The target was a nuclear transport factor 2 family protein from Brevundimonas.

Target sequence: MLRYVSRLVILLGWIAATPALAQSPDKSGNAAAIASAVAYLDTYGDLDVDALSRVYAEDARFIDETSLILPDPFNWEGRDAILAGIRGWREASLRRIEYELSSVFEAANRVVFVGDVLTEVDGPDGPVRYRYPAVTIVTLSDGMVVEHRDYIDYRGGLRID

Starting binder: DDDVEDFSKKRLQFLLNMPVFMLPKDIDVDDVLGAMSALKEKGVEELTEEERSVIRRVLDSMR

Co-folded model of the target and the binder:
């Protein structure tokens, strides 16, 4: 079984902060929401349209706020539109989305991912990779993703390798 | 290096999206957005030489 995939790097400062308060702290409902959002983000990064069809609520929204300057921004209403958009990315040249996160936290069923987003695309002469500072907010309801919202620092982006 | 016609419309549209975010400093973002709008409106073969030149420069930055 080959599992050489560097999908997410999460800096969990939470563990370093807990020794002063509790010997064996209970995990709260926010831990389950974080785990669900992390699993979603991994599936999203694989561009696995079939698996994502079981994760998005029917009326889910996807919005990349910083793509709004584009003639055809990534702003999709409804599960079917989101899946069509992601399928279109795969067909065009997007191979994978990965994350290197400095912070992950939950409030009010919103899981906030702070760090860098990494993309791999098929450029004219083969794969190219990019890294962008980013915040991604995943909103959950009843175990489903109801919103994916991106804020990406495009001007701070770098070509890597 | 000037074979913009070898790329499908969908592939060009996607590939141009990425560099808009990290354009080389010598490429004007308004020129790229203009070329993207032209590409959306018409086919690859109908682009002007100026639009093709902008697209070619962006593609070259990805090499």
């Amino acid at each position: 079984m080959l599992r050489y995939v560097s999908r997410l790097v999460i800096l969990l400062g939470w563990i370093a902060a807990t020794p002063a308060l509790a010997q064996s702290p209970d995990k709260s409902g926010n831990a389950a929401a974080i785990a669900s959002a992390v699993a979603y983000l991994d599936t999203y990064g694989d561009l696995d349209v079939d698996a994502l069809s079981r994760v998005y609520a029917e009326d889910a929204r996807f919005i990349d706020e910083t793509s709004l300057i584009l003639p055809d921004p990534f702003n999709w209403e409804g599960r079917d539109a989101i899946l069509a958009g992601i399928r279109g990315w795969r067909e065009a040249s997007l191979r994978r989305i990965e994350y290197e996160l400095s912070s992950v936290f939950e409030a009010a069923n919103r899981v906030v991912f702070v760090g860098d987003v990494l993309t791999e695309v098929d450029g004219p002469d083969g794969p190219v990779r990019y890294r962008y500072p980013a915040v991604t907010i995943v909103t959950l309801s009843d175990g489903m993703v109801v919103e994916h919202r991106d804020y990406i620092d495009y001007r701070g982006g770098l070509r890597i390798d | 290096d000037d074979d913009v016609e070898d790329f499908s419309k969908k592939r060009l549209q996607f590939l141009l999206n990425m560099p808009v975010f990290m354009l080389p400093k010598d490429i004007d973002v308004d020129d790229v957005l203009g070329a993207m709008s032209a590409l959306k409106e018409k086919g690859v073969e109908e682009l002007t030489e100026e639009e093709r030149s902008v697209i070619r420069r962006v593609l070259d930055s990805m090499r």

All structures and effects on binding described here came from computation rather than experiment.

The first mutant, L59M+M62A, altered the binder's third helix, where L59 lay against target P124 and the backbone of M62 hydrogen-bonded to target R159. Predicted affinity was lower. No reliable pose emerged, and since alanine can make the same backbone bond, the old contacts offered no clear explanation.

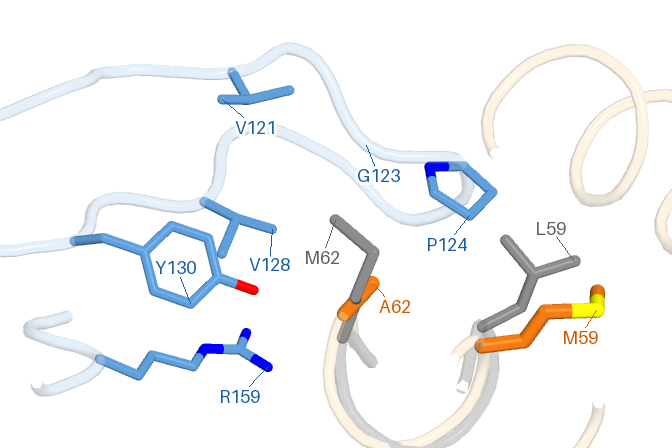
L59M+M62A near target P124, Y130 and R159, with old side chains gray, new ones orange and target residues blue. The close-ups each come from a single predicted structure, whose polar contacts are dashed; a bond that most other predictions lack is treated as absent in the text.

F14N+F21T+M62N also began from the starting binder. F14, in the first helix, touched target W89, A92, S93, L94 and V121; F21, in the following loop, touched target L70 and Y154; and M62 bonded to target R159. The replacements were predicted to destabilize the complex. The binder could not be placed with confidence, perhaps because two aromatic rings had left largely nonpolar surfaces.

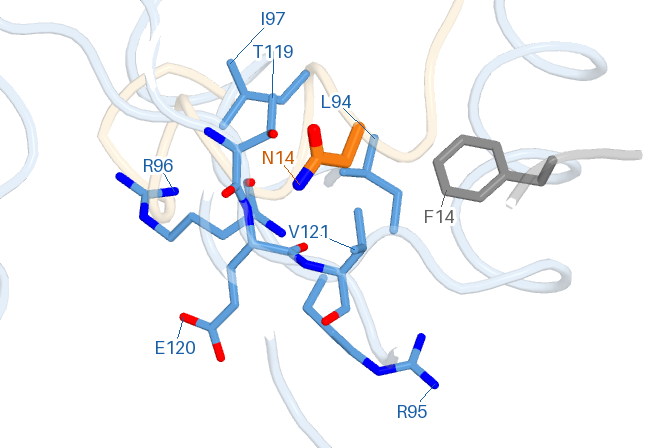
F14N, overlaid on the earlier pose, near target L94, T119 and V121.

In V20N+R63V, the loop valine had rested on target L70, while the terminal arginine had touched target P124 and formed a salt bridge with target D125. This mutant had lower predicted affinity and an uncertain pose. Losing either the hydrophobic contact or the charge pair could have been responsible.

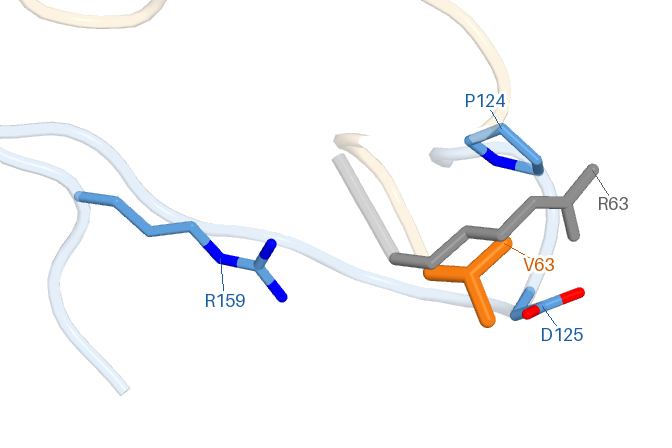
R63V, overlaid on the earlier pose, near target P124, D125 and R159.

F14Y+R63N added a hydroxyl to the ring beside target W89 and L94 and removed the arginine paired with target D125. Predicted affinity fell. Without a dependable pose, the cost of burying a hydroxyl could not be separated from that of losing the salt bridge.

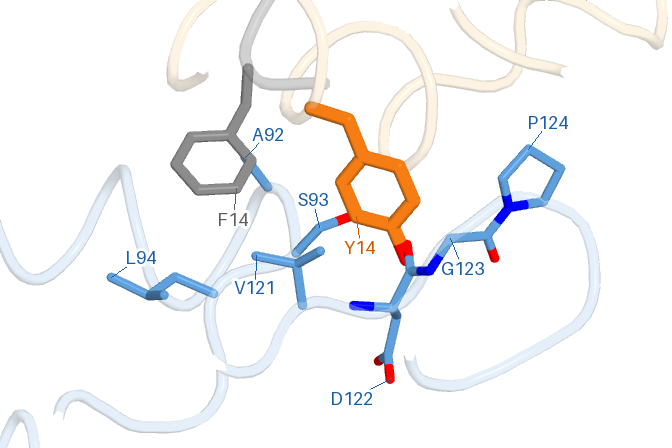
F14Y, overlaid on the earlier pose, near target A92, S93, L94 and V121.

M18S+V29D+E49P spanned three segments of the binder. Loop residue M18 packed against target T119, V121 and Y132, V29 in the second helix grazed target R155, and E49 in the third had no lasting target contact. The combination was predicted to stabilize the complex and became the working design. D29 touched target I69 and formed a salt bridge with R155, while S18 and P49 made no persistent contacts. The binder also shifted, bringing its V20 onto target T119, V121 and Y130, much where M18 had been. The new charge pair and this repacking were both plausible sources of the gain.

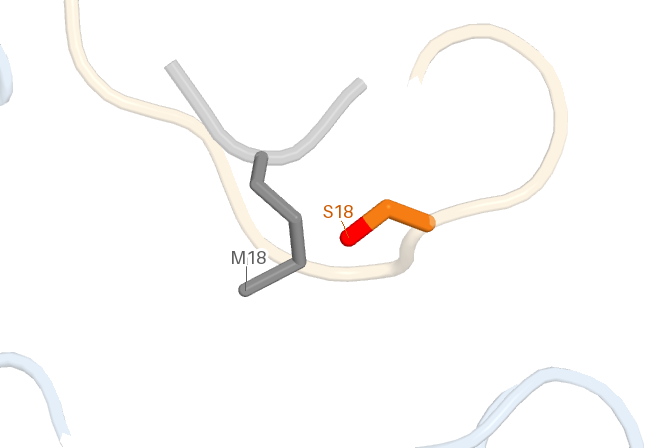
M18S, with the old binder overlaid on the new pose and no target residue close enough to draw.

N17S+M22I+L23M came next. Binder N17 only brushed target A92, whereas M22 lay against target Y130, Y132, G157 and L158. Binder L23 touched target I69, Y154 and R155, with a backbone-to-backbone hydrogen bond to Y154. Predicted affinity was essentially unchanged, and the working design was retained. All three new residues kept the old contacts, suggesting that these loop sites accepted more than one hydrophobic shape.

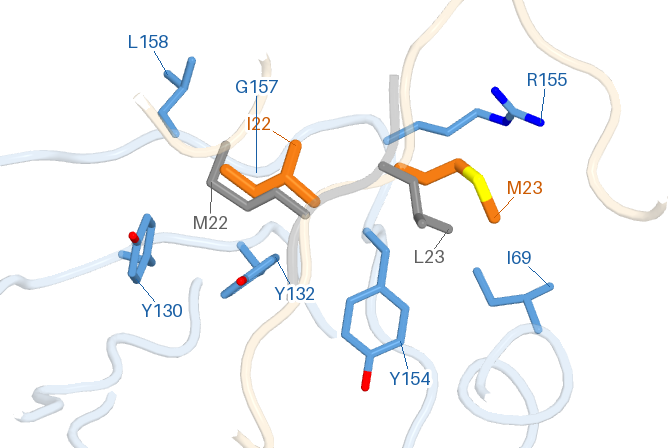
M22I+L23M among target I69, Y130, Y132, Y154 and L158.

R11L+F14L+M22L placed leucine at three binder positions. R11 had touched target P124 and paired with D125, F14 now lay on target V121, G123 and P124, and M22 occupied the site by target Y130 and L158. Predicted affinity was far lower, with no trustworthy pose. The lost salt bridge may have combined with a poorer fit at either hydrophobic site.

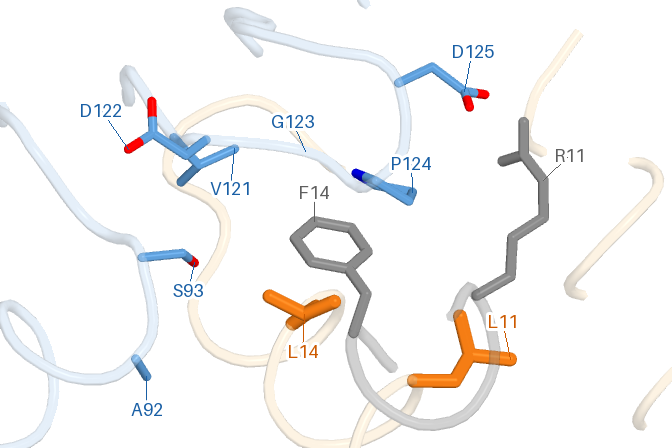
R11L+F14L, overlaid on the earlier pose, near target V121, P124 and D125.

R11K+V20I+M22F conserved charge at the residue paired with target D125 and enlarged two others: V20, on target T119, V121 and Y130, and M22, between the target's tyrosines and L158. The mutant was predicted to destabilize the complex. Its placement was unresolved, although crowding by two larger side chains near target Y130 was one possibility.

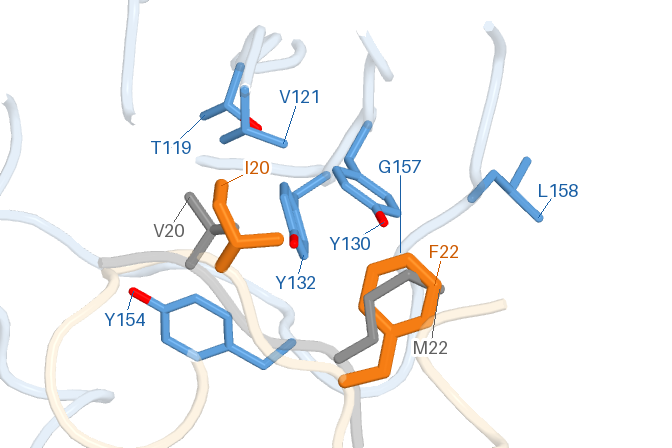
V20I+M22F near target T119, V121, Y130, Y132 and L158.

K25L+I27L changed two loop residues beside target R155, which K25 scarcely reached and I27 hydrogen-bonded through its backbone. Predicted affinity declined. L25 had no stable contact, and L27 packed against target L70, Y154 and R155 without the bond. The pose shifted, moving binder V20 from target T119 and V121 to P71 and D72, and separating binder P19 from target L94. The new packing apparently did not compensate for displacing the loop.

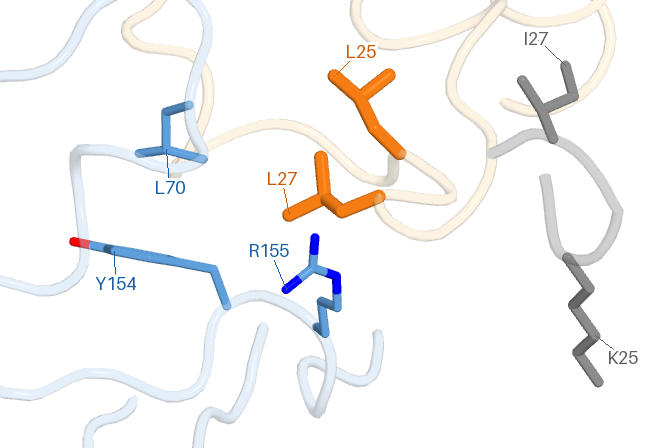
K25L+I27L, with the old binder overlaid on the new pose, near target L70, Y154 and R155.

In F21M+L33K+M62D, binder F21 had packed on target L70 and Y154, with a backbone bond to Y132. L33, in the second helix, had covered target I69, L70 and P71, and the backbone of M62 had bonded to target Y130. The result was lower predicted affinity. M21 kept its backbone bond but lost Y154. K33 retained only I69 of its three partners and bonded to the backbone of target L68, while D62 gained a salt bridge with target R159. The added polar interactions seemed insufficient to repay the lost hydrophobic packing.

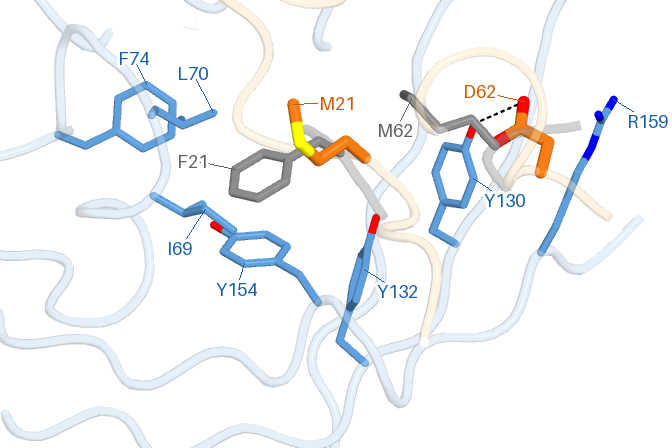
F21M+M62D near target L70, Y130, Y154 and R159.

D29W+L33Y introduced aromatic rings into the second helix, where D29 paired with target R155, L33 covered target L70 and P71, and both touched target I69. These replacements were predicted to destabilize the complex. W29 found no lasting partner, and Y33 kept only L70 and P71. Giving up both the salt bridge and the packing on I69 probably explained the loss.

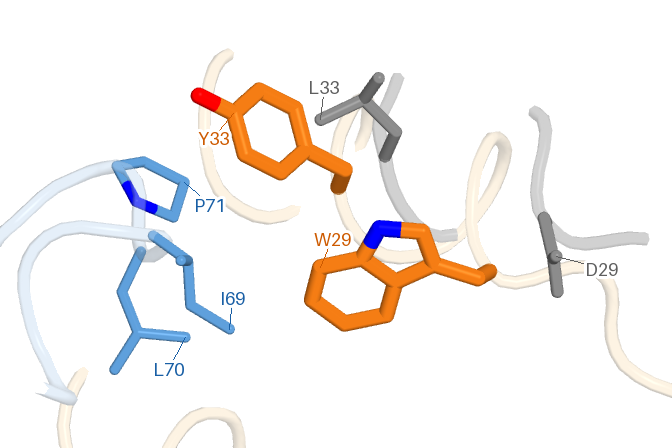
D29W+L33Y, with the old binder overlaid on the new pose, near target I69, L70 and P71.

K25D+R63W replaced two basic residues with only glancing contacts, K25 with target R155 and R63 with target R159. Predicted affinity stayed about level, so neither replacement was carried forward. D25 formed no salt bridge with R155, and W63 settled on target P124. Both positions appeared peripheral in this pose.

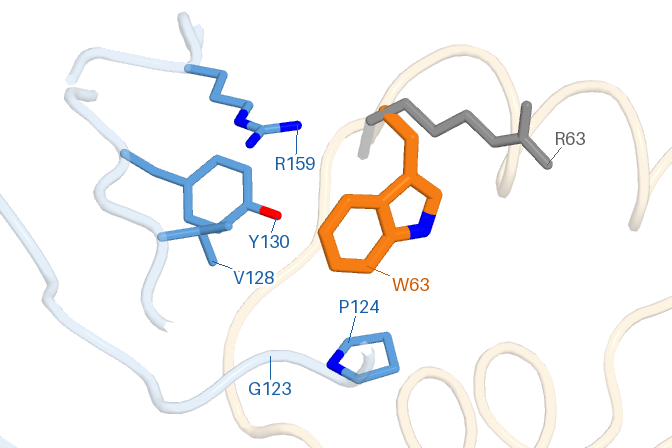
R63W near target P124, V128, Y130 and R159.

M22I+K25N revisited the methionine on target Y130, Y132, G157 and L158, and the lysine at the edge of target R155. Predicted affinity was higher, and this became the working design. I22 kept all those partners except Y132, N25 remained marginal, and binder M62 gained packing on Y130. A β-branched residue might have steadied the loop, but M22I had also appeared in a neutral mutant, so it could not be credited alone. The contacts did not clearly explain the gain.

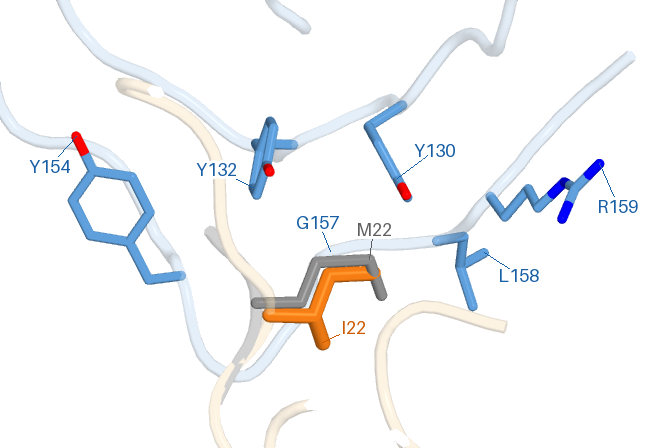
M22I near target Y130, Y132, G157 and L158.

F14D+L23I replaced the ring on target V121, G123 and P124, along with the leucine on target I69, Y154 and R155. The pair was predicted to stabilize the complex greatly and was adopted as the working design. D14 touched target A92 and hydrogen-bonded to S93. Binder K10 left target P124 to bond with S93 and the backbone of E91, and binder L16 reached target P71. I23 lost packing on Y154 but preserved the backbone bond. The first helix seemed to have gained a polar anchor, though neither replacement was tested alone. Asparagine at position 14 had accompanied a predicted loss, with different partners and before the pose shifted, so polarity alone was no guarantee.

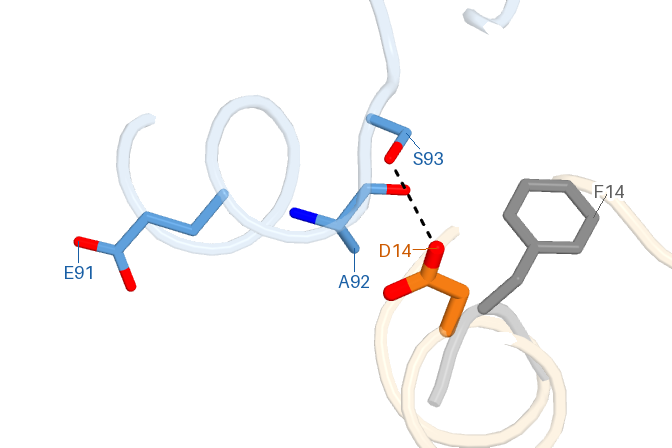
F14D, with the old binder overlaid on the new pose, near target E91, A92 and S93.

K10V+L33K+S37G altered the lysine bonded to target E91 and S93, the leucine across target I69, L70 and P71, and a serine just reaching P71. Predicted affinity was lower. V10 made no sustained contact, K33 touched only I69, and G37 stayed marginal. Valine could not supply the lysine's hydrogen bonds, and a charged residue again appeared to cover the target's nonpolar loop poorly.

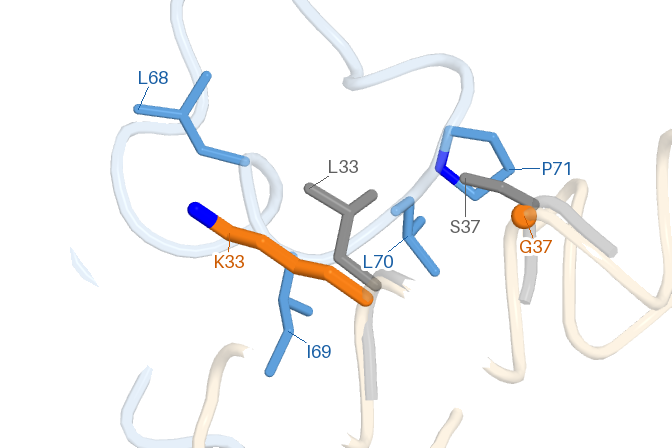
L33K+S37G near target L68, I69, L70 and P71.

V20L+N25H+R63K changed the valine on target T119, V121 and Y130, plus two residues that skimmed target R155 and R159, respectively. Predicted affinity dropped sharply. H25 packed on and hydrogen-bonded to R155, and the backbone of K63 bonded to R159. L20, however, lost T119 and Y130, touching target L94 and V121 instead. Its longer side chain probably fitted the valine's site badly, outweighing the peripheral bonds.

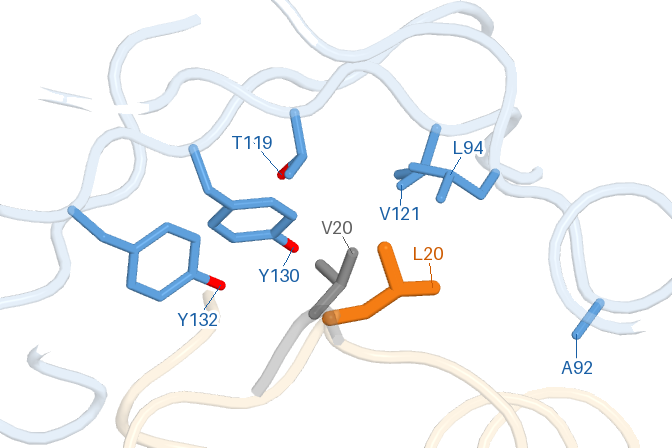
V20L among target L94, T119, V121 and Y130.

V20W+L33V+S37I enlarged the same valine, shortened the leucine on target I69, L70 and P71, and replaced the serine near P71. The mutant was predicted to destabilize the complex severely and yielded no credible pose. Tryptophan was likely too bulky at position 20, and valine may have been too short at 33.

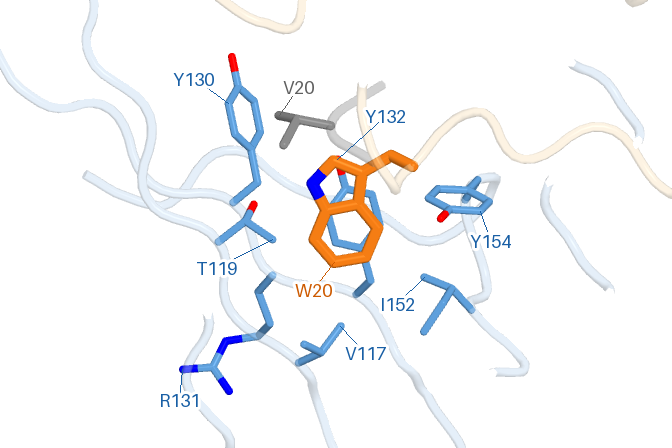
V20W, overlaid on the earlier pose, near target T119, Y130, Y132 and Y154.

In S18R+D29E+K40I, binder S18 had lightly touched target F74, W89 and A92. D29 had paired with target R155, and K40, in the second helix, had lain against target P71 and formed a salt bridge with D72. Predicted affinity was much lower, and the pose could not be established. Isoleucine could not keep the salt bridge, arginine may have crowded the aromatic residues, and glutamate may have misplaced its charge.

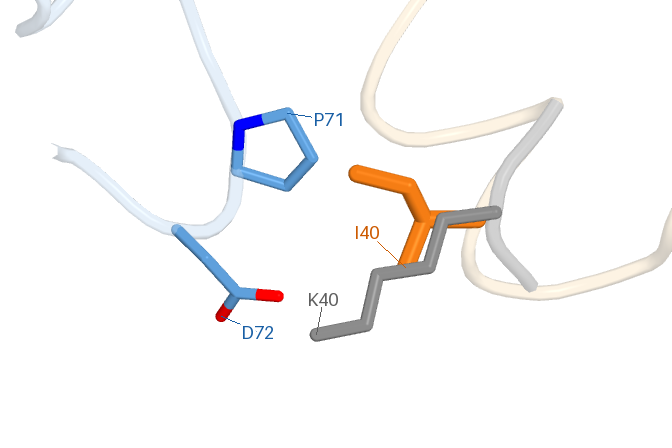
K40I, overlaid on the earlier pose, beside target P71 and D72.

The best design overall combined M18S+V29D+E49P, M22I+K25N and F14D+L23I. Its predicted affinity was far higher than the starting binder's, and its interface was modelled with confidence.

Final binder: DDDVEDFSKKRLQDLLNSPVFIIPNDIDDDDVLGAMSALKEKGVEELTPEERSVIRRVLDSMR

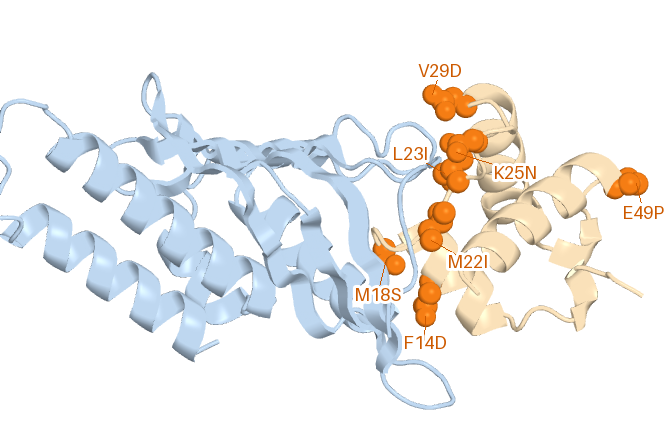
The final complex, with the target pale blue, the binder pale orange and side chains that differ from the start as orange spheres.

The predictions favored a closely fitted hydrophobic loop at binder positions 19 to 23, although the positional preferences were inferred from combined replacements. P19 lay against target F74, W89, L94 and Y154. Position 20 suited a compact valine on target T119, V121 and Y130, and position 21 a phenylalanine on target I69, L70 and Y154. Isoleucine served at 22, by target Y130, Y132 and L158, and at 23, by target I69 and R155. Backbone hydrogen bonds from binder residues 21, 23, 24 and 27 tied the loop to target Y132, Y154 and R155.

Around this loop, the predictions favored leucine at 33 over target I69, L70 and P71, flanked by salt bridges from binder D29 to target R155 and binder K40 to target D72. In the first helix, they favored K10 and D14 as hydrogen-bonding partners for target S93. They disfavored enlarging V20, removing the ring at 21, putting charged, aromatic or shorter residues at 33, and giving up the salt bridges. Extra contacts at peripheral positions 25 and 63 brought no evident predicted benefit.